The target is a regulatory protein from Pseudomonadota.

Target sequence: MRYSPEALMAFVETVSCGSFSAAARRLRKSQSTISTAIAHLEADLGFSLFDRSSRQPVLTEEGKRVLSYVQAILSASDRLDEVALTLSGETEARLTFVLSDTLHPDSLEELMVAV

Starting antibody Fv, with its heavy chain (HC) and light chain (LC) each numbered sequentially: VH: EVHLVESGGGLVQPGRSLRLSCAASGFTDDTLSMHWVRQAPGKGLEWVSDIDVDDGNTGYADSVKGRFTVSRDNAKNSLYLQMNSLRGEDTAIYYCAKVGRGKRGSYSDAMDVWGQGTTVTVSS VL: DIQMTQSPILLSASVGDRVTITCRASQSVYLFLNWYQQRTNGSPRLLIYAASNLASGVPSRFSGSGSGTDFTLTINSLQPDDEADYYCQQAYRNHPLTFGAGTRLEIK

The two are predicted to dock like this:
């Protein structure tokens, strides 16, 4: 993927918080890491996401237009993480039930429905 | 899975104090902030206060500033609300809620876990 | 402070209906708006975050849309268990955080 997940997160959190320093704190990164990640994202996109002429970062018109797309990418990543966690838990439960309940196959099917 | 349980509610006279507690259990490493939200009888939700888990910064609604103090005990995973100078309008169910750290930044300070609430009645 | 205005205050509908609830912010909150459901005698439950994303375990008949100041919660094919109060909440981090006054959805 052309855009780093960290840079996308830095962008959205900076919009939400209204400052680079607050976003850095929420993401447990340094402010310079956040600022650099956003600058790299702007370079990859070919335009600025924030107007830095004032003390607080302000979205550019381009930034406003891409915000929903960035949030959609991050939301999809969150759903993938949720599915992966569920599948990992089901794999462990399946192994446990096979070892302990091999004579009762219908119980395994009920547990597999949780996906 | 995170569970939140509030306690400390009760009947008190105006001008008195009460301390609410919220015990958190389960995985809390993804918690960004914890919140108090109240609901007066027959009314909607009103945000009261929050505290950031990492730096301890607090916020308060104007209606409670100077009277209420939120605090957190990291070792016990507990949130507290000290309520001083209680008034009739503070009568409500008080919910404890948490905001997840937002994996990938997709959460917009969404309160994704709520307790059952504890009732505070301030009556003269 | 950012004020959130919900409409309607009260909505009555039948099972199978499509209903919409609206929320207007007094200033732009971009996409940082959440929706909650609260059934009678229940705690609030997150439904939608960041305007349009379903929270975990929420049925797909719920959807959210909007940006800036105007937002909509839609329930397709209304079910009996959807009888509840619904609240929007702005999640733009300019304190204080604020909720709409709520919409009561009654099922006939």
């Amino acid at each position: 993927m052309r855009y780093s997940p960290e840079a996308l997160m830095a962008f959205v959190e900076t919009v939400s918080c209204g400052s680079f320093s607050a976003a850095a704190r929420r993401l447990r990164k340094s402010q310079s890491t956040i600022s650099t990640a956003i600058a790299h994202l702007e370079a990859d996109l070919g335009f600025s996401l924030f107007d830095r002429s004032s003390r607080q970062p302000v979205l550019t018109e381009e930034g406003k237009r891409v915000l929903s797309y960035v949030q959609a990418i991050l939301s999809a990543s969150d759903r993938l993480d949720e599915v992966a966690l569920t599948l990992s838990g089901e794999t462990e439960a399946r192994l446990t039930f096979v070892l302990s309940d091999t004579l009762h196959p219908d119980s395994l099917e009920e547990l597999m429905v949780a996906v | 899975e995170v569970h939140l349980v509030e306690s400390g509610g009760g009947l008190v006279q105006p001008g008195r104090s009460l301390r609410l507690s919220c015990a958190a259990s389960g995985f809390t490493d993804d918690t960004l902030s914890m919140h108090w939200v109240r609901q007066a009888p027959g009314k909607g939700l009103e945000w009261v206060s929050d505290i950031d888990v990492d730096d301890g910064n607090t916020g308060y609604a104007d209606s409670v500033k100077g009277r209420f103090t939120v605090s957190r005990d990291n070792a016990k995973n507990s949130l507290y609300l000290q309520m001083n100078s209680l008034r009739g309008e503070d009568t409500a169910i008080y919910y404890c809620a948490k905001v997840g750290r937002g994996k990938r930044g997709s959460y917009s300070d969404a309160m994704d876990v709520w307790g059952q609430g504890t009732t505070v009645t301030v009556s003269s | 402070d950012i004020q959130m205005t919900q409409s309607p205050i009260l909505l009555s509908a039948s099972v199978g209906d499509r209903v919409t609830i609206t929320c207007r912010a007094s200033q732009s909150v971009y996409l940082f708006l959440n929706w909650y459901q609260q059934r009678t005698n229940g705690s609030p439950r997150l439904l939608i975050y960041a305007a349009s994303n379903l929270a975990s375990g929420v049925p797909s008949r719920f959807s959210g849309s909007g940006s800036g100041t105007d937002f909509t919660l839609t329930i397709n094919s209304l079910q009996p268990d959807d009888e509840a109060d619904y609240y929007c909440q702005q999640a733009y981090r300019n304190h204080p955080l604020t909720f709409g006054a709520g919409t009561r959805l009654e099922i006939k």

Every structure and binding outcome here comes from computation, and nothing has been measured.

## Mutant 1

The swaps are HC R101N + HC K103A + HC G105R + LC S56A. HC R101 hydrogen-bonds to the target's R26 backbone and lies against its R28, while the other three only graze target D78, L74 and E82, respectively. Adding these swaps should make binding weaker. HC R105 now packs against target M9, L74 and D78, but HC N101 has no steady partner and HC D54 loses its salt bridge to target R28. These losses may outweigh the added packing.

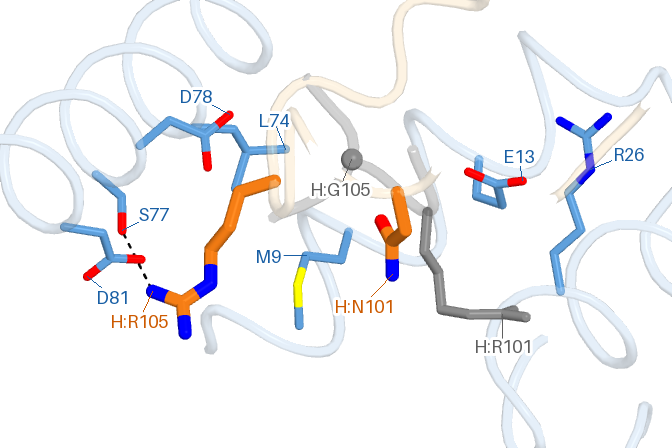
HC G105R and HC R101N near target M9, R26, L74 and D78, with old side chains gray, new ones orange and target residues blue. Throughout, dashed lines are the polar contacts of just the one model drawn; the text follows the consensus of the predictions, so the two can differ.

## Mutant 2

HC R101F + HC K103T + HC G105S again alters the residues facing target R26, D78 and L74. In the starting design, this combination seems unfavorable to predicted binding. HC F101 rests against target R26 and R28, while the other two lose contact. A phenyl ring cannot donate arginine's hydrogen bond, which may contribute.

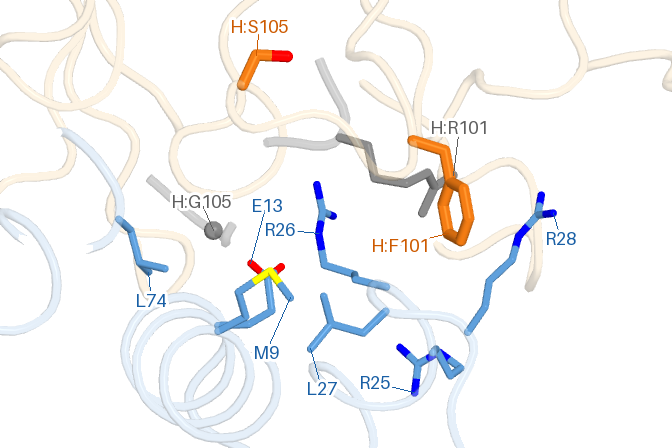
HC R101F and HC G105S near target R26, R28 and L74.

## Mutant 3

In HC R104Q + HC Y107A + LC L31R, the original HC residues barely reach target D78 and E13, and the leucine packs against target S68 and Q71. The computed verdict is a probable gain in affinity, and all three swaps are kept. HC Q104 meets target L74, HC A107 meets V12 and E13, and the three new residues form backbone hydrogen bonds with target D78, E13 and Q71, respectively. Smaller side chains may let the HC loop settle closer.

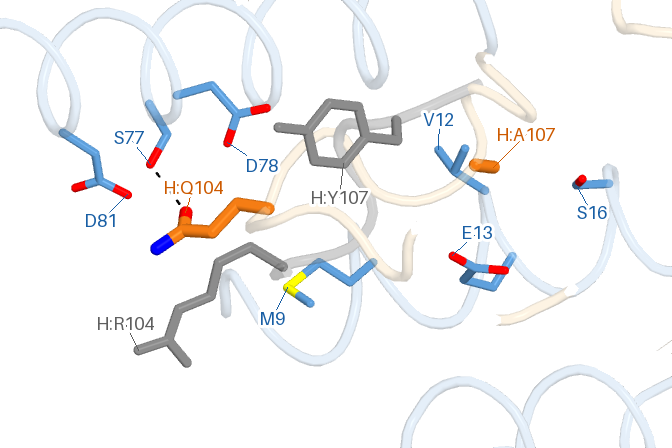
HC Y107A and HC R104Q near target V12, E13 and D78, with the old binder laid onto the new pose.

## Mutant 4

Next comes HC N57S + HC G105S + HC D109H + LC Y30F. The first two positions have no steady contact, HC D109 forms a salt bridge with target R26, and LC Y30 touches target L67. This variant is predicted to bind better and becomes the best design so far. HC H109 hydrogen-bonds to target S16, and LC F30 covers target K64 and L67, whose aliphatic carbons suit a nonpolar ring. These changes may offset the lost salt bridge and the lost hydrogen bonds from HC R101 to target R26 and HC A107 to target E13.

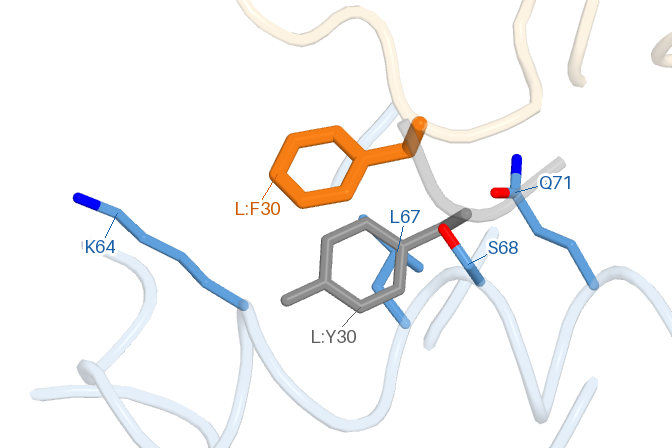
LC Y30F beside target K64 and L67.

## Mutant 5

HC L32I + HC Q104Y + LC A50I replaces residues touching target R26, L74 and D78, and, faintly, S75. With these in place, modelled binding falls. HC Y104 spreads over target P5, M9, L74 and S77, and the isoleucines change little. HC S106 loses a backbone hydrogen bond to target R26, but others form nearby, so the contacts leave the decline unexplained.

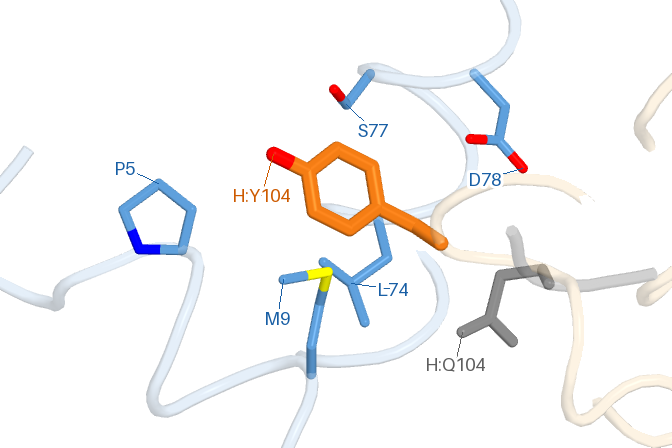
HC Q104Y among target P5, M9, L74 and S77, with the old binder laid onto the new pose.

## Mutant 6

The swaps are HC L32R + HC D55E + LC N53K. The leucine lies against target R26, the aspartate pairs with target R25, and the asparagine hydrogen-bonds to target S75 and its backbone. The substitutions sharply reduce predicted affinity. HC R32 gains a backbone bond to target R26 but brings like charges together. The R25 salt bridge and S75 hydrogen bonds disappear, suggesting that longer side chains miss these partners.

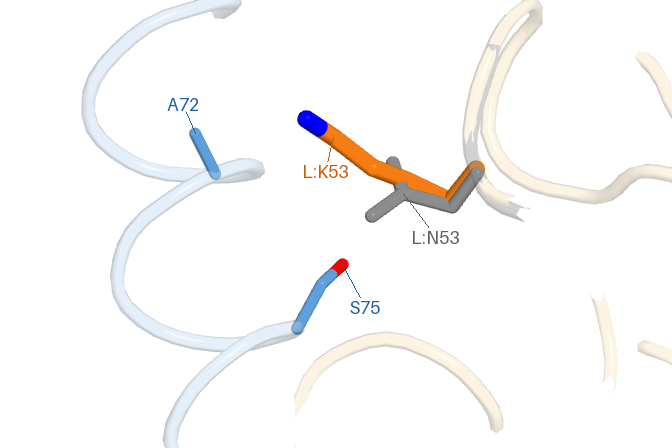
LC N53K beside target A72 and S75, with the old binder laid onto the new pose.

## Mutant 7

HC Q104R + HC A107Y + LC F30Y + LC R31L restores four starting residues. Their replacements in the best design so far contact target L74 and D78, S16, K64 and L67, and S68, Q71 and A72, respectively. The reversions should make binding much weaker. The pose shifts, and although HC R104 pairs with target D81 and HC Y107 packs broadly, LC L31 lacks the bond to target Q71. The bulkier HC loop may unseat the LC.

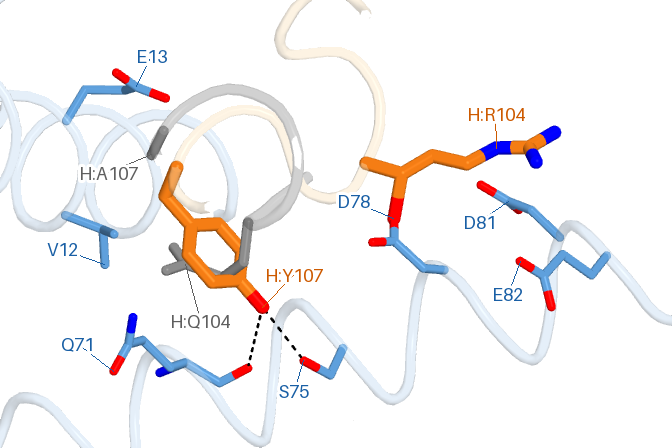
HC Q104R and HC A107Y near target V12, E13, D78 and D81, with the old binder laid onto the new pose.

## Mutant 8

In HC H109F + LC F32L + LC Y49T, the histidine and tyrosine being replaced hydrogen-bond to target S16 and D78, and the phenylalanine sits against target V12, V15, S16 and Q71. The combination appears strongly unfavorable to computed binding. No reliable binding mode emerges, plausibly because two polar contacts and a broad aromatic one are disturbed together.

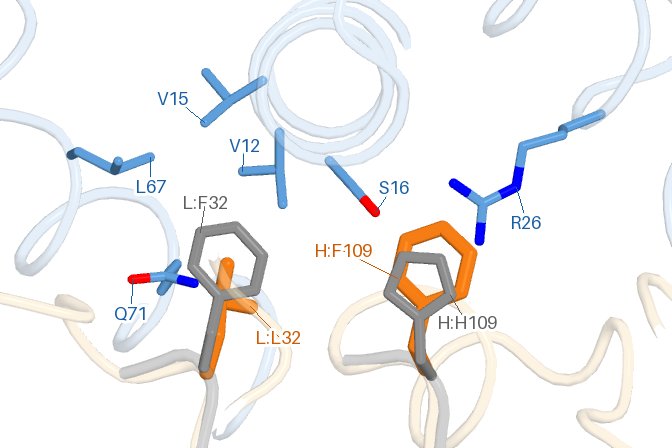
LC F32L and HC H109F near target V12, V15 and S16, with the variant laid onto the earlier design's pose.

## Mutant 9

HC F27A + HC R101N + HC A107G alters a residue with no steady contact, an arginine near target R28, and an alanine whose backbone bonds to target S16. The prediction is a probable loss in affinity. HC G107 keeps that bond and HC N101 brushes target R26, but HC S106 loses its bond to R26. Glycine may loosen the loop, and removing like charges brings no evident rescue.

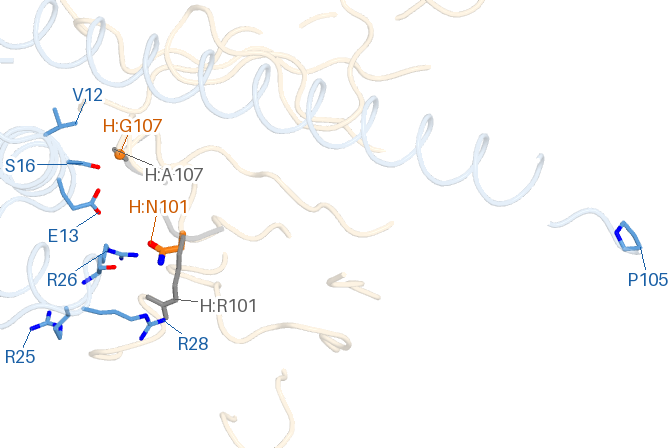
HC A107G and HC R101N near target S16, R26 and R28.

## Mutant 10

HC L32E + LC F30I + LC R31Y changes the residues against target R26, K64 and L67, and S68, Q71 and A72. The variant is expected to be far less able to bind. HC E32 gains a salt bridge to target R26, but the pose moves, LC I30 hardly reaches the target, and hydrogen bonds to target Q71 and S16 vanish. The new charge pair apparently cannot make up for these losses.

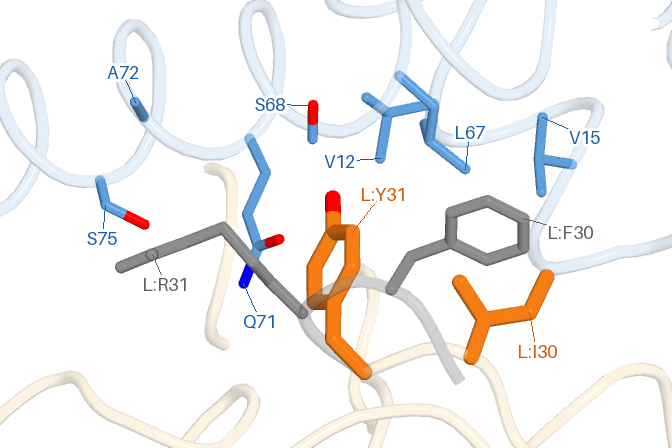
LC R31Y and LC F30I near target V15, L67 and Q71.

## Mutant 11

In HC F27M + HC A107Q + LC F30W, the first position has no steady partner, the second bonds to target S16, and the third covers target K64 and L67. With these swaps, predicted binding falls steeply. LC W30 adds contact with target S68 and a bond to the K64 backbone, while HC Q107 trades the S16 bond for packing on target V12. Either larger residue may fit poorly, though the contacts do not settle this.

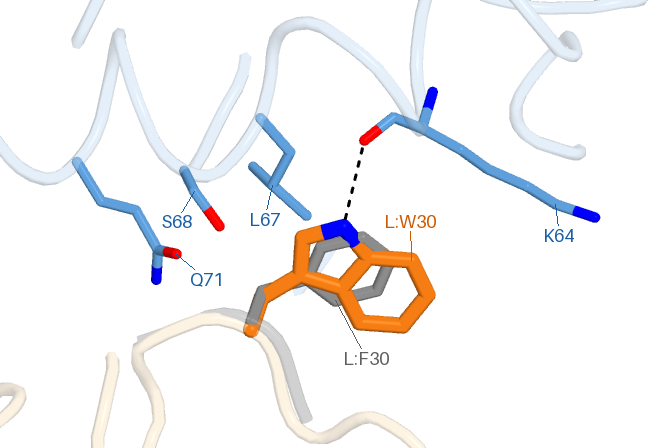
LC F30W beside target K64, L67 and S68.

## Mutant 12

LC F30L + LC R31I + LC N53K replaces residues lining the target helix from K64 to S75. The substitutions greatly reduce modelled affinity. The complex cannot be placed with confidence, perhaps because ring packing and the hydrogen bonds to target Q71 and S75 are disrupted at once.

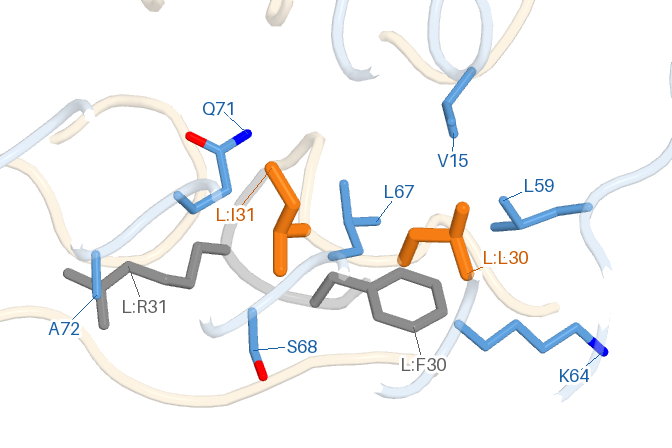
LC R31I and LC F30L near target K64, L67, S68 and Q71.

## Mutant 13

Of the residues changed in HC F27W + HC D29N + LC F32S, only LC F32 steadily touches the target, at V12, V15, S16 and Q71. Adding these swaps should make binding much weaker. No dependable pose results. Serine is probably too small and polar to cover the valines, although the HC swaps could also disturb their own loop.

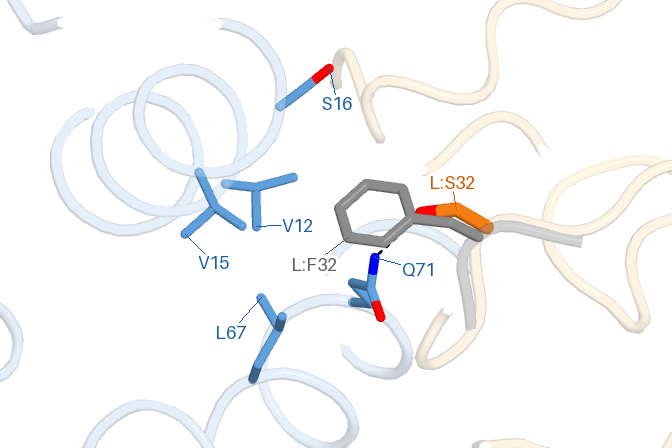
LC F32S beside target V12, V15, S16 and Q71.

## Mutant 14

In HC D54Y + LC R93P + LC N94A, the only existing contact is a faint one between LC N94 and target S16. The combination seems favorable to predicted binding and is kept. HC Y54 grazes target R25, neither LC residue makes steady contact, and HC R101 regains its bond to the target's R26 backbone. Proline may stiffen its loop, but the direct contacts explain little.

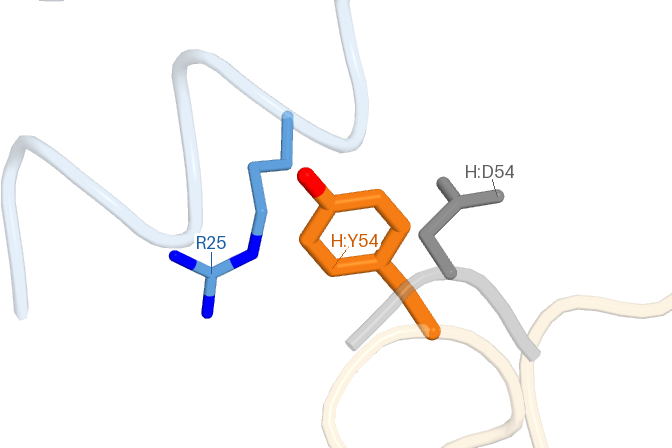
HC D54Y beside target R25.

## What the predictions favor

The best design overall combines the swaps of mutants 3, 4 and 14, and is predicted to bind far better than the starting Fv, with a confidently modelled interface.

Final sequence: VH: EVHLVESGGGLVQPGRSLRLSCAASGFTDDTLSMHWVRQAPGKGLEWVSDIDVYDGSTGYADSVKGRFTVSRDNAKNSLYLQMNSLRGEDTAIYYCAKVGRGKQSSASHAMDVWGQGTTVTVSS VL: DIQMTQSPILLSASVGDRVTITCRASQSVFRFLNWYQQRTNGSPRLLIYAASNLASGVPSRFSGSGSGTDFTLTINSLQPDDEADYYCQQAYPAHPLTFGAGTRLEIK

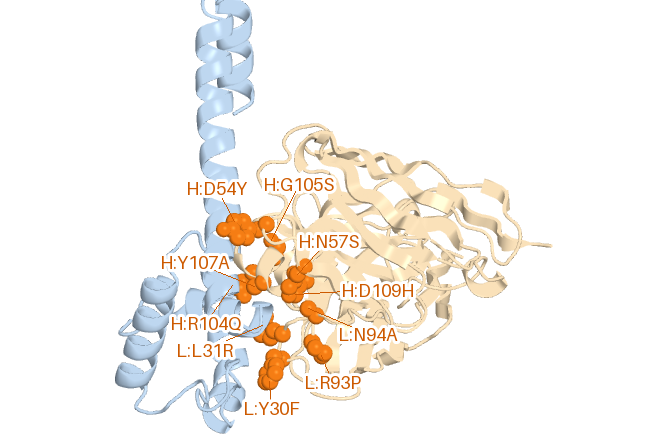
The final complex, with the target pale blue, the binder pale orange and side chains that differ from the start as orange spheres.

Because swaps always come in groups, each positional preference is an inference. On the LC, the predictions favor phenylalanine at 30 against target K64 and L67, and at 32 against target V12 and V15. They also favor LC R31 along target Q71, and the hydrogen bonds from LC Y49 to target D78 and LC N53 to target S75.

On the HC, they favor a modest polar side chain, Q104, at target L74 and D78, with small A107 and hydrogen-bonding H109 at target S16. HC L32 and R101 meet target R26, while HC D55 and K103 supply opposite charges for target R25 and D81.

The changes to avoid are shrinking either LC phenylalanine, enlarging LC 30 or HC 107, placing lysine at LC 53, and charging HC 32. Extra packing or a new salt bridge is no assurance of better predicted binding when established contacts are lost with it.